Student: Which surface of the target does this binder cover? The target is an archease domain-containing protein from unclassified candidate division Zixibacteria, and the design is a 92-residue minibinder.

Target sequence: MKRAEFRFEIVEDLASADFIFDAYGRTLEDLFKACATACFTAITEIERVEPSKEYNLMVDGEDQNELLYNYIAELIYLKDTEKSFFSYFEIHIAEDKKSLTSIVKGEPISYDKHVIKTDVKAVTHHRLNITERDGEFVTRMVLDL

Starting design: MELEKQEEYVDIVLDAFEKLFGDYEITAGELSNEGNLSLYLIIEDEDGKLKALWIEFSEDDLKIKKGDKELIIPYDELENLEEALERFFKSQ

Predicted complex (target, then binder):
């Protein structure tokens, strides 16, 4: 089935100014990719971001939860320091699930080309927990706007 | 929209993309509260440059966005899909 093997779903919460979504993937790499994509759909219209410039990342964590947190936080940091948006995420997680490498592609922000939807300032670490259900990894992620 | 119908339309559209662009990469799916599916894709154009795309499968039509351009195709007009895609992607 090809419909959406790895995906996200925005969670509407009337009491929160944050951006909240549930993400799903058959592998941890797919789950992380869905989270990265969701993050940048909150920030911009991702279909306007040409994946022309490549960045190589290495990220560590104590477990898969910390690894996801650190990866998305690194993407947010890179967005701010490189003044760029991203639309391509390739992720390779080590067998012990304590490190990853990633190829990220995007381009510098151009106000003639890109849409600024909202600024994502951080990922909330609290209650970030990856679970496994029916052959899928699942998590809820909260992005501080 | 019924799940089986949505899956059929997704298959038709992805087959057309494969025919036109060869490989494509899905970076994620998004499910709306209304049950619409969106796909975020990367394709390689004829010049070898990667392009980001968004496709939404709504109740009666699909929408494709590339940059600031949008293509809307009603499902009952899918026989013209490949021609519509060719025009859309050549227009820049």
């Amino acid at each position: 089935m090809k419909r959406a093997e790895f995906r996200f779903e925005i969670v509407e919460d009337l009491a929160s100014a944050d951006f909240i979504f549930d993400a799903y993937g058959r592998t941890l790499e797919d789950l992380f990719k869905a989270c990265a994509t969701a993050c940048f759909t909150a920030i911009t219209e991702i279909e306007r971001v040409e994946p022309s410039k490549e960045y190589n990342l290495m990220v560590d964590g104590e477990d898969q939860n910390e690894l996801l947190y650190n990866y998305i936080a690194e993407l947010i940091y890179l967005k701010d320091t490189e003044k760029s948006f991203f639309s391509y995420f390739e992720i390779h997680i080590a067998e012990d699930k304590k490190s990853l490498t990633s190829i990220v592609k995007g381009e510098p922000i151009s106000y003639d080309k890109h849409v600024i939807k909202t600024d994502v300032k951080a990922v909330t670490h609290h209650r970030l927990n990856i679970t496994e259900r029916d052959g899928e990894f699942v998590t809820r992620m909260v992005l501080d706007l | 929209m019924e799940l089986e119908k949505q899956e059929e339309y997704v298959d038709i559209v992805l087959d057309a993309f494969e025919k036109l662009f060869g490989d494509y990469e899905i970076t994620a799916g998004e499910l709306s509260n209304e049950g619409n599916l969106s796909l975020y894709l990367i394709i390689e154009d004829e010049d070898g440059k990667l392009k980001a795309l968004w496709i939404e499968f709504s109740e009666d039509d699909l929408k494709i966005k590339k940059g600031d351009k949008e293509l809307i195709i009603p499902y009952d007009e899918l026989e013209n899909l490949e021609e519509a895609l060719e025009r859309f992607f050549k227009s820049q």

Tutor: It covers the target's N-terminal tail, the strand that follows and a neighboring patch of helices and loop. The binder's first strand pairs with the backbone of target F6 and F8, its sheet lies against target I46, E47 and P51, and its first helix meets target R3. All structures and binding effects here are computed predictions, not measurements.

Student: What happens with A to V at position 52?

Tutor: Predicted affinity decreases, so the start remains the working design. In the binder's third strand, A52 touches target E47, while valine also reaches I46 and P51. The added contacts do not explain the decline.

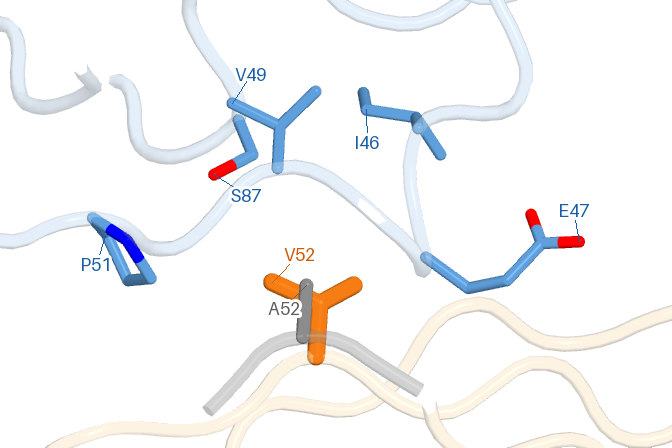
A to V at position 52, with the old side chain gray, the new one orange and target residues, including I46, E47 and P51, blue. Throughout, dashed lines are the polar contacts of just the one model drawn; the text goes by what most predictions agree on, which may be fewer bonds.

Student: What about G to Q at position 29, L to I at 31, Y to R at 40 and K to Q at 51?

Tutor: Together they are expected to hurt badly. The binder shifts, and positions 29 and 31 lose their backbone hydrogen bonds to the target strand. R40 trades the tyrosine's broad packing for a hydrogen bond to the backbone of target S87, and Q51 loses the salt bridge to target E50. Lost strand pairing is a plausible cause, but no swap is isolated.

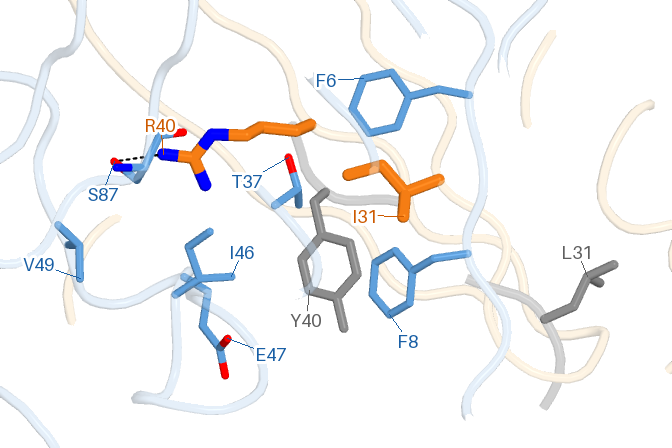
Y to R at position 40 and L to I at 31, near target F6, F8, I46 and S87.

Student: And E to V at position 7, Y to I at 40, I to H at 42 and D to K at 68?

Tutor: This variant is far less likely to bind, by the model. Binder E7, Y40 and I42 originally rest against target R3, F8 and P51, respectively. The variant cannot be placed reliably, so there are no new contacts to compare.

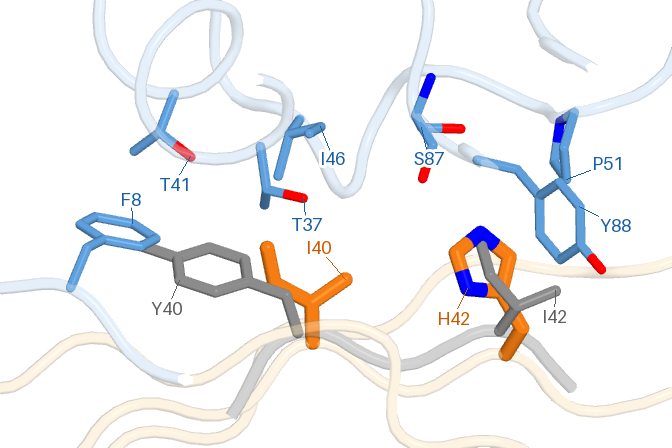
Y to I at position 40 and I to H at 42, with target F8, I46 and P51.

Student: How does Y to F at position 40 fare alone?

Tutor: It is expected to give a weaker binder. This second-strand tyrosine lies against target F8, T37, T41 and I46, whereas phenylalanine touches I46 and S87. The hydroxyl may help seat the ring on this partly polar patch.

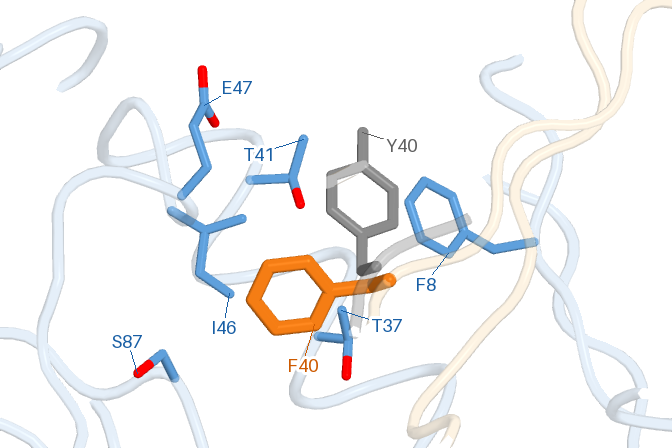
Y to F at position 40, near target F8, T37, I46 and S87.

Student: What of E to D at position 25, N to D at 33, I to L at 42 and D to E at 68?

Tutor: The predicted effect is negative. The shorter D25 loses a salt bridge to target K33 and contact with Y88, while L42 moves from target P51 to Y88. D33 gains packing with target I10 and E68 pairs with target R48, apparently without making up the loss.

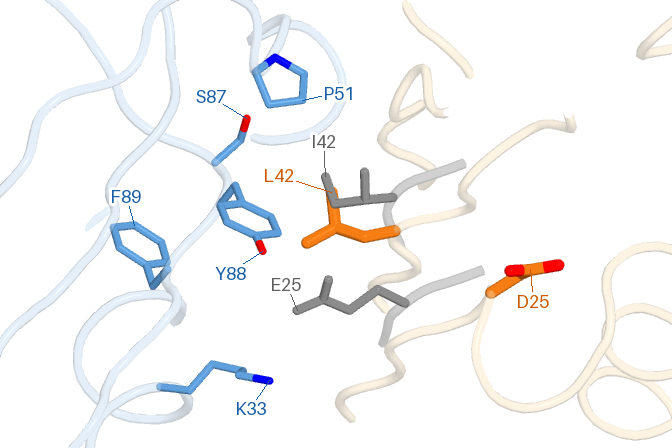
I to L at position 42 and E to D at 25, near target K33, P51 and Y88.

Student: And A to G at position 52?

Tutor: It is expected to hurt, so the working design is still the start. Alanine's methyl group may fill useful space beside target E47, which glycine only grazes. Glycine also tends to destabilize strands.

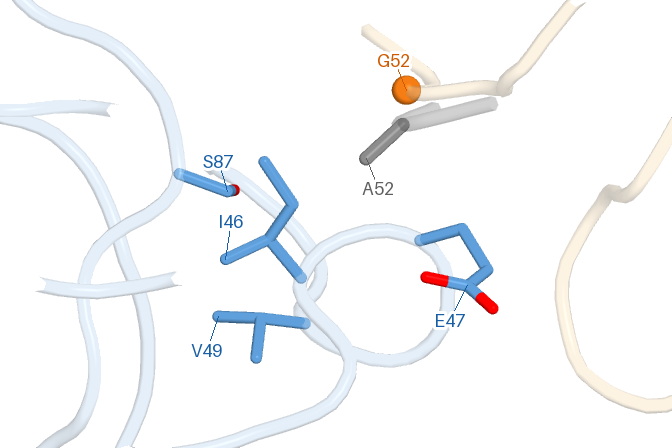
A to G at position 52, near target I46, E47 and S87.

Student: What does A to V at position 28 do?

Tutor: Predicted affinity increases, and this becomes the working design. A28 sits against target F8, A34 and T37, while V28 meets target A4 and pairs with the backbone of E5. Binder L14 now touches target R3, and binder D15 and E18 form salt bridges with it. Valine suits strands and may favor a different alignment along the target's tail.

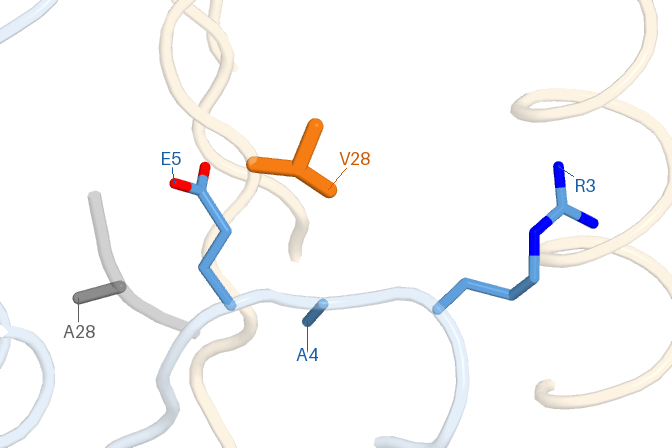
A to V at position 28, with the old binder laid onto the new pose beside target R3, A4 and E5.

Student: How about V to G at position 10, S to I at 32, L to V at 50 and A to V at 52?

Tutor: The combination is expected to help, and all four swaps enter the working design. G10 only brushes target M1. I32 keeps serine's backbone bonds to target F8 and I10, V50 keeps leucine's contacts with target P51 and Y88, and V52 adds target P51 and S87 to E47. No swap can take sole credit. Since V52 alone is unfavorable in the starting design, its effect may depend on context, or the others may outweigh it.

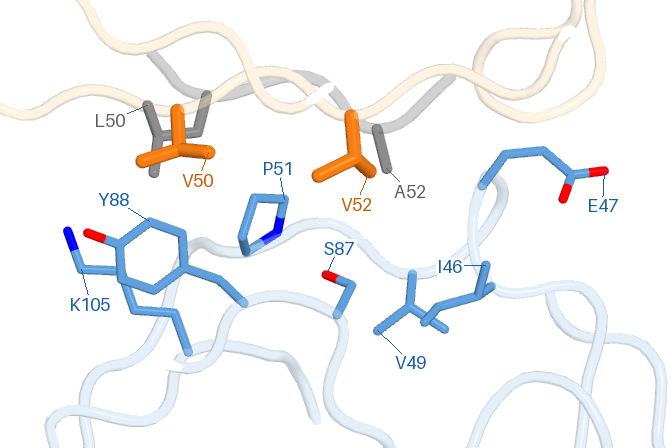
A to V at position 52 and L to V at 50, near target E47, P51, S87 and Y88.

Student: What about L to I at position 31?

Tutor: Predicted affinity is about the same, so leucine stays. Isoleucine keeps contact with target F8 but loses I10, suggesting that either hydrophobic side chain serves here.

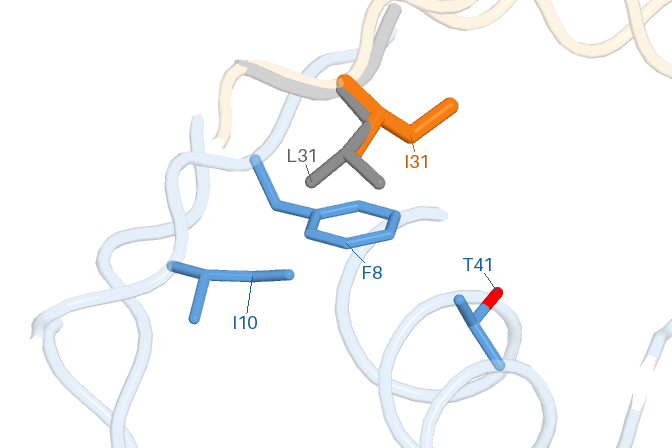
L to I at position 31, near target F8, I10 and T41.

Student: And L to V at position 14?

Tutor: The predicted effect is neutral, and the swap is not kept. Both side chains reach target R3 from the first helix, so leucine's extra length seems unnecessary.

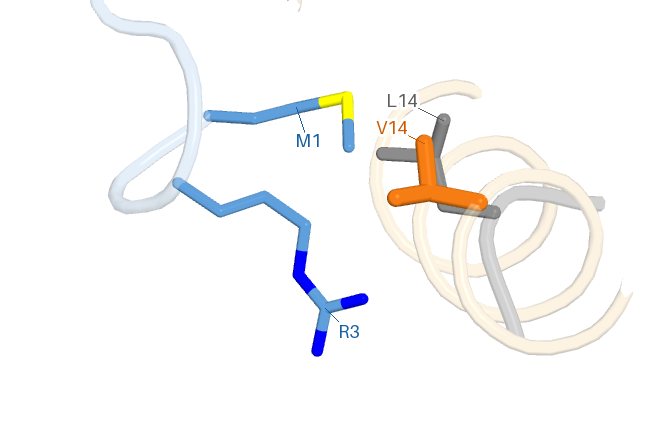
L to V at position 14, near target M1 and R3.

Student: What follows from E to K at position 82?

Tutor: Predicted affinity holds steady, and E82 stays. Neither side chain makes lasting contact with the target from this site in the second helix.

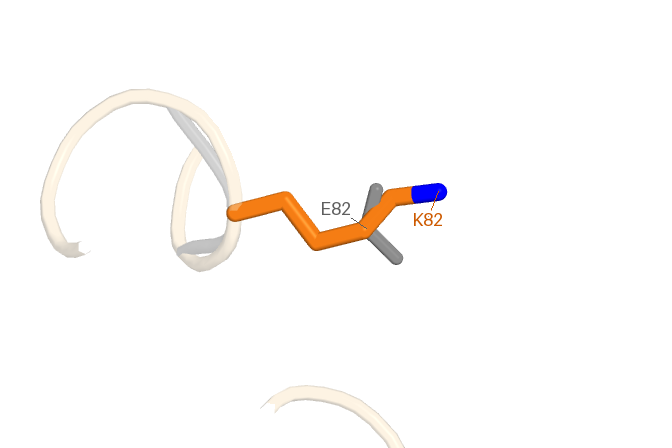
E to K at position 82, with no target residue close enough to draw.

Student: And I to V at position 55?

Tutor: It is expected to make little difference and is not adopted. Although this position belongs to the third strand, neither residue engages the target consistently.

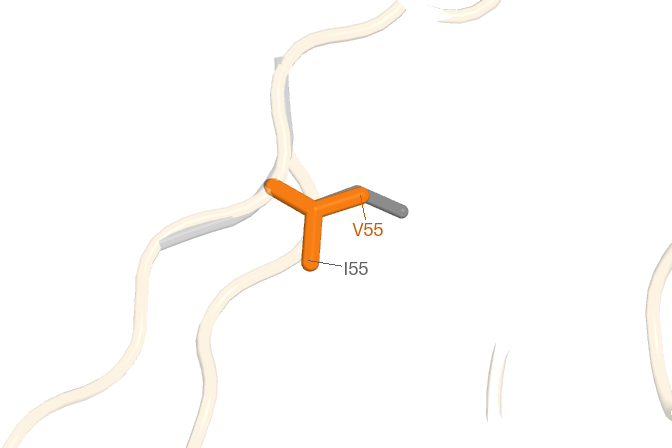
I to V at position 55, with no target residue close enough to draw.

Student: How does a trial go with E to K at position 7, L to N at 31, V to A at 52 and K to M at 65?

Tutor: It is expected to give a much weaker binder. K7 still touches target M1, and M65 still touches target E47. However, polar N31 loses target I10, A52 keeps only target P51, and binder I42 leaves target F6. Thinner hydrophobic packing may contribute, as may losing a positive charge beside target E47.

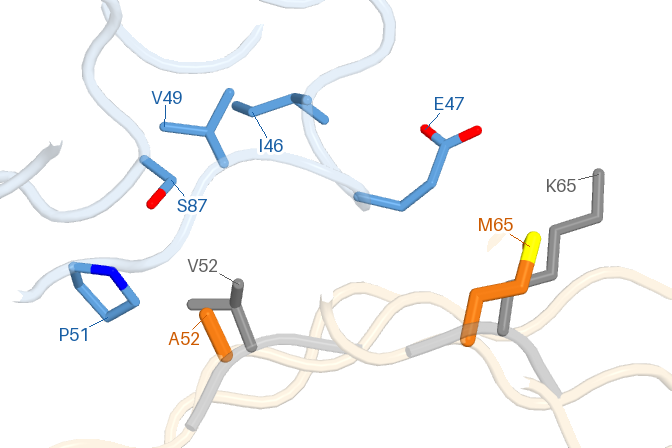
V to A at position 52 and K to M at 65, near target E47, P51 and S87.

Student: What about K to E at position 19?

Tutor: The predicted effect is neutral, so K19 stays. This first-helix position has no stable contact with the target with either charge.

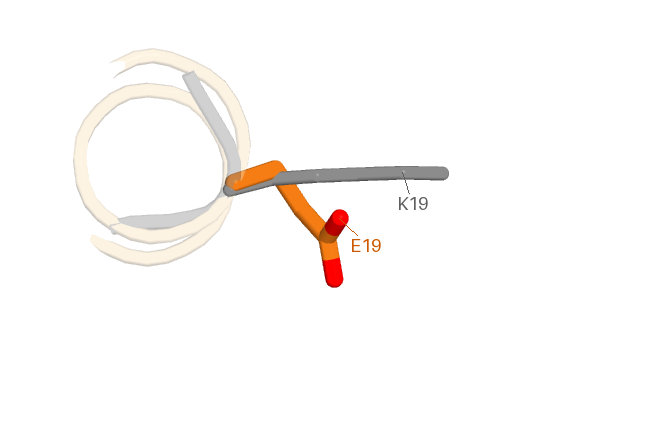
K to E at position 19, with no target residue close enough to draw.

Student: And V to R at position 52?

Tutor: Predicted affinity decreases sharply. Valine nestles against target E47, P51 and S87. Arginine adds a salt bridge to target E50 and hydrogen bonds to S87 and the backbone of E47 and V49. Yet binder I42 loses target F6, and binder G48 loses its bond to target K105. The long, charged side chain may disturb the sheet's fit at a cost its new bonds cannot repay.

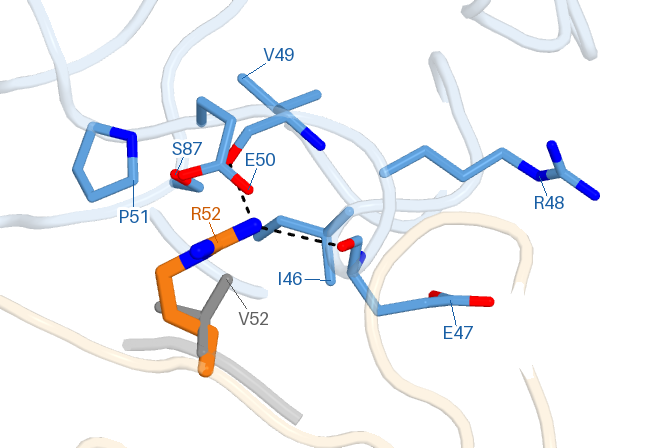
V to R at position 52, near target E47, V49, E50, P51 and S87.

Student: What does E to K at position 34 do?

Tutor: The variant is about as likely to bind, by the model, so E34 stays. This loop glutamate sits near the like charge of target E12, while lysine hardly reaches it. Any repulsion there appears to cost little.

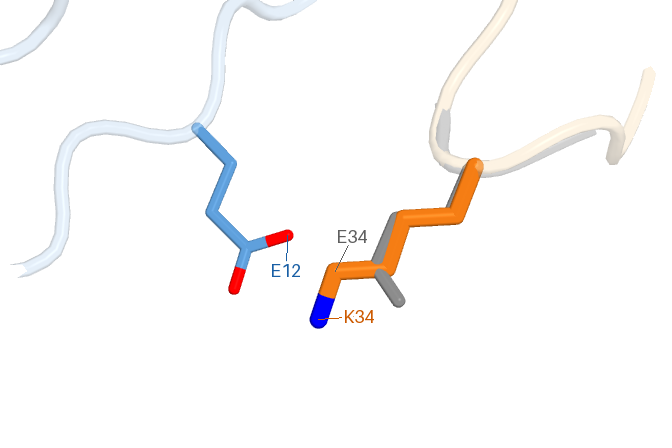
E to K at position 34, near target E12.

Student: How about L to M at position 14, I to F at 32, V to I at 52 and D to R at 68?

Tutor: The predicted effect is strongly negative. M14 loses target R3, and the first helix sheds other contacts with target M1 and R3. F32 preserves the strand pairing, but I52 loses target E47. R68 reaches target D112 and K113 while bringing positive charge near R48. The loosened tail may matter, though these effects cannot be separated.

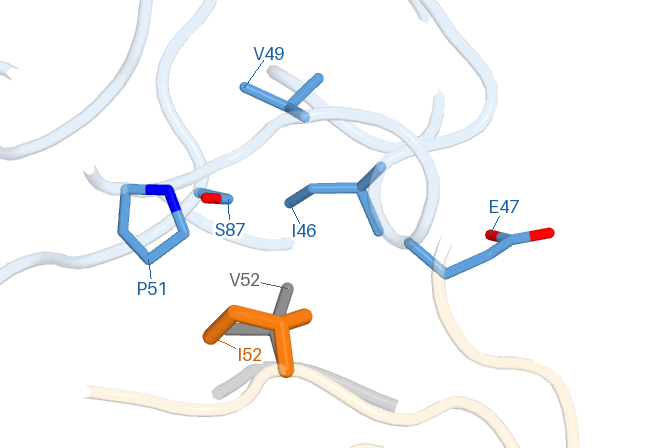
V to I at position 52, near target E47, P51 and S87.

Student: And D to Y at position 68?

Tutor: Predicted affinity is essentially unchanged, so D68 stays. The loop aspartate only skims target R48, whereas tyrosine bonds to the backbone of target D112 and leans on K113. These peripheral contacts seem to bring no net benefit.

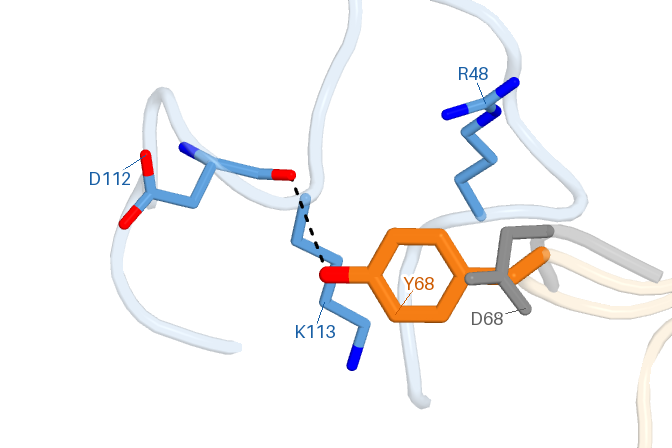
D to Y at position 68, near target R48, D112 and K113.

Student: What about E to D at position 34?

Tutor: It is expected neither to help nor to hurt, and the working design stands. The shorter acid no longer stays close to target E12, again suggesting that this charge pairing matters little.

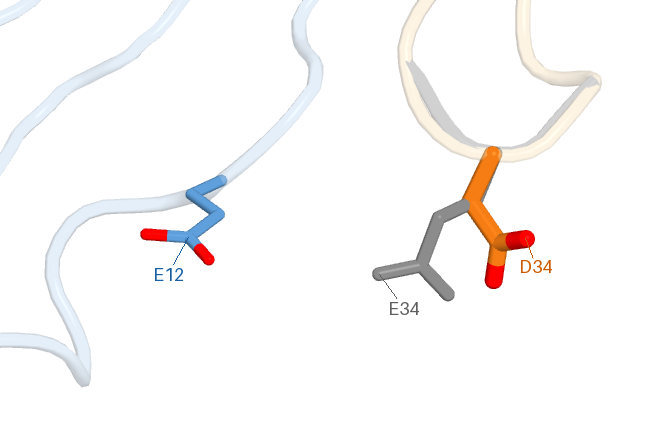
E to D at position 34, near target E12.

Student: Which design is best overall?

Tutor: The working design carrying G10, V28, I32, V50 and V52. It is expected to be a far stronger binder than the start, and its interface is predicted with confidence.

Final design: MELEKQEEYGDIVLDAFEKLFGDYEITVGELINEGNLSLYLIIEDEDGKVKVLWIEFSEDDLKIKKGDKELIIPYDELENLEEALERFFKSQ

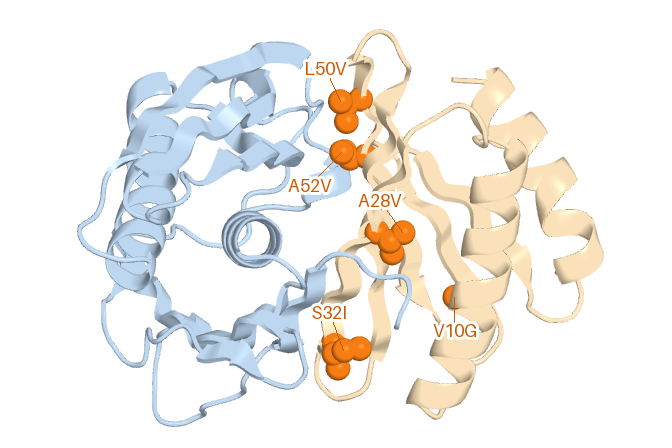
The final complex, with the target pale blue, the binder pale orange and side chains that differ from the start as orange spheres.

Student: What does this target want from a binder?

Tutor: The predictions favor a strand that pairs with the target backbone from E5 to I10, through binder positions 28, 30 and 32, with valine at 28 and leucine or isoleucine at 31. In the favored design, binder D11, D15 and E18 surround target R3 with negative charge, and leucine or valine at 14 packs against it.

Across the sheet, they favor tyrosine at 40 against target T37 and I46, and hydrophobic residues at 42 and 50 beside target Y88. Position 52 holds a compact valine, though alanine does better in the starting design. Binder W54, K65 and the backbone of G67 complete the contacts around target E47.

The predictions argue against glycine or arginine at 52, removing the hydroxyl at 40, and combinations that break the strand pairing or loosen the target's tail. They favor preserving that overall fit, since extra contacts alone do not reliably raise predicted affinity.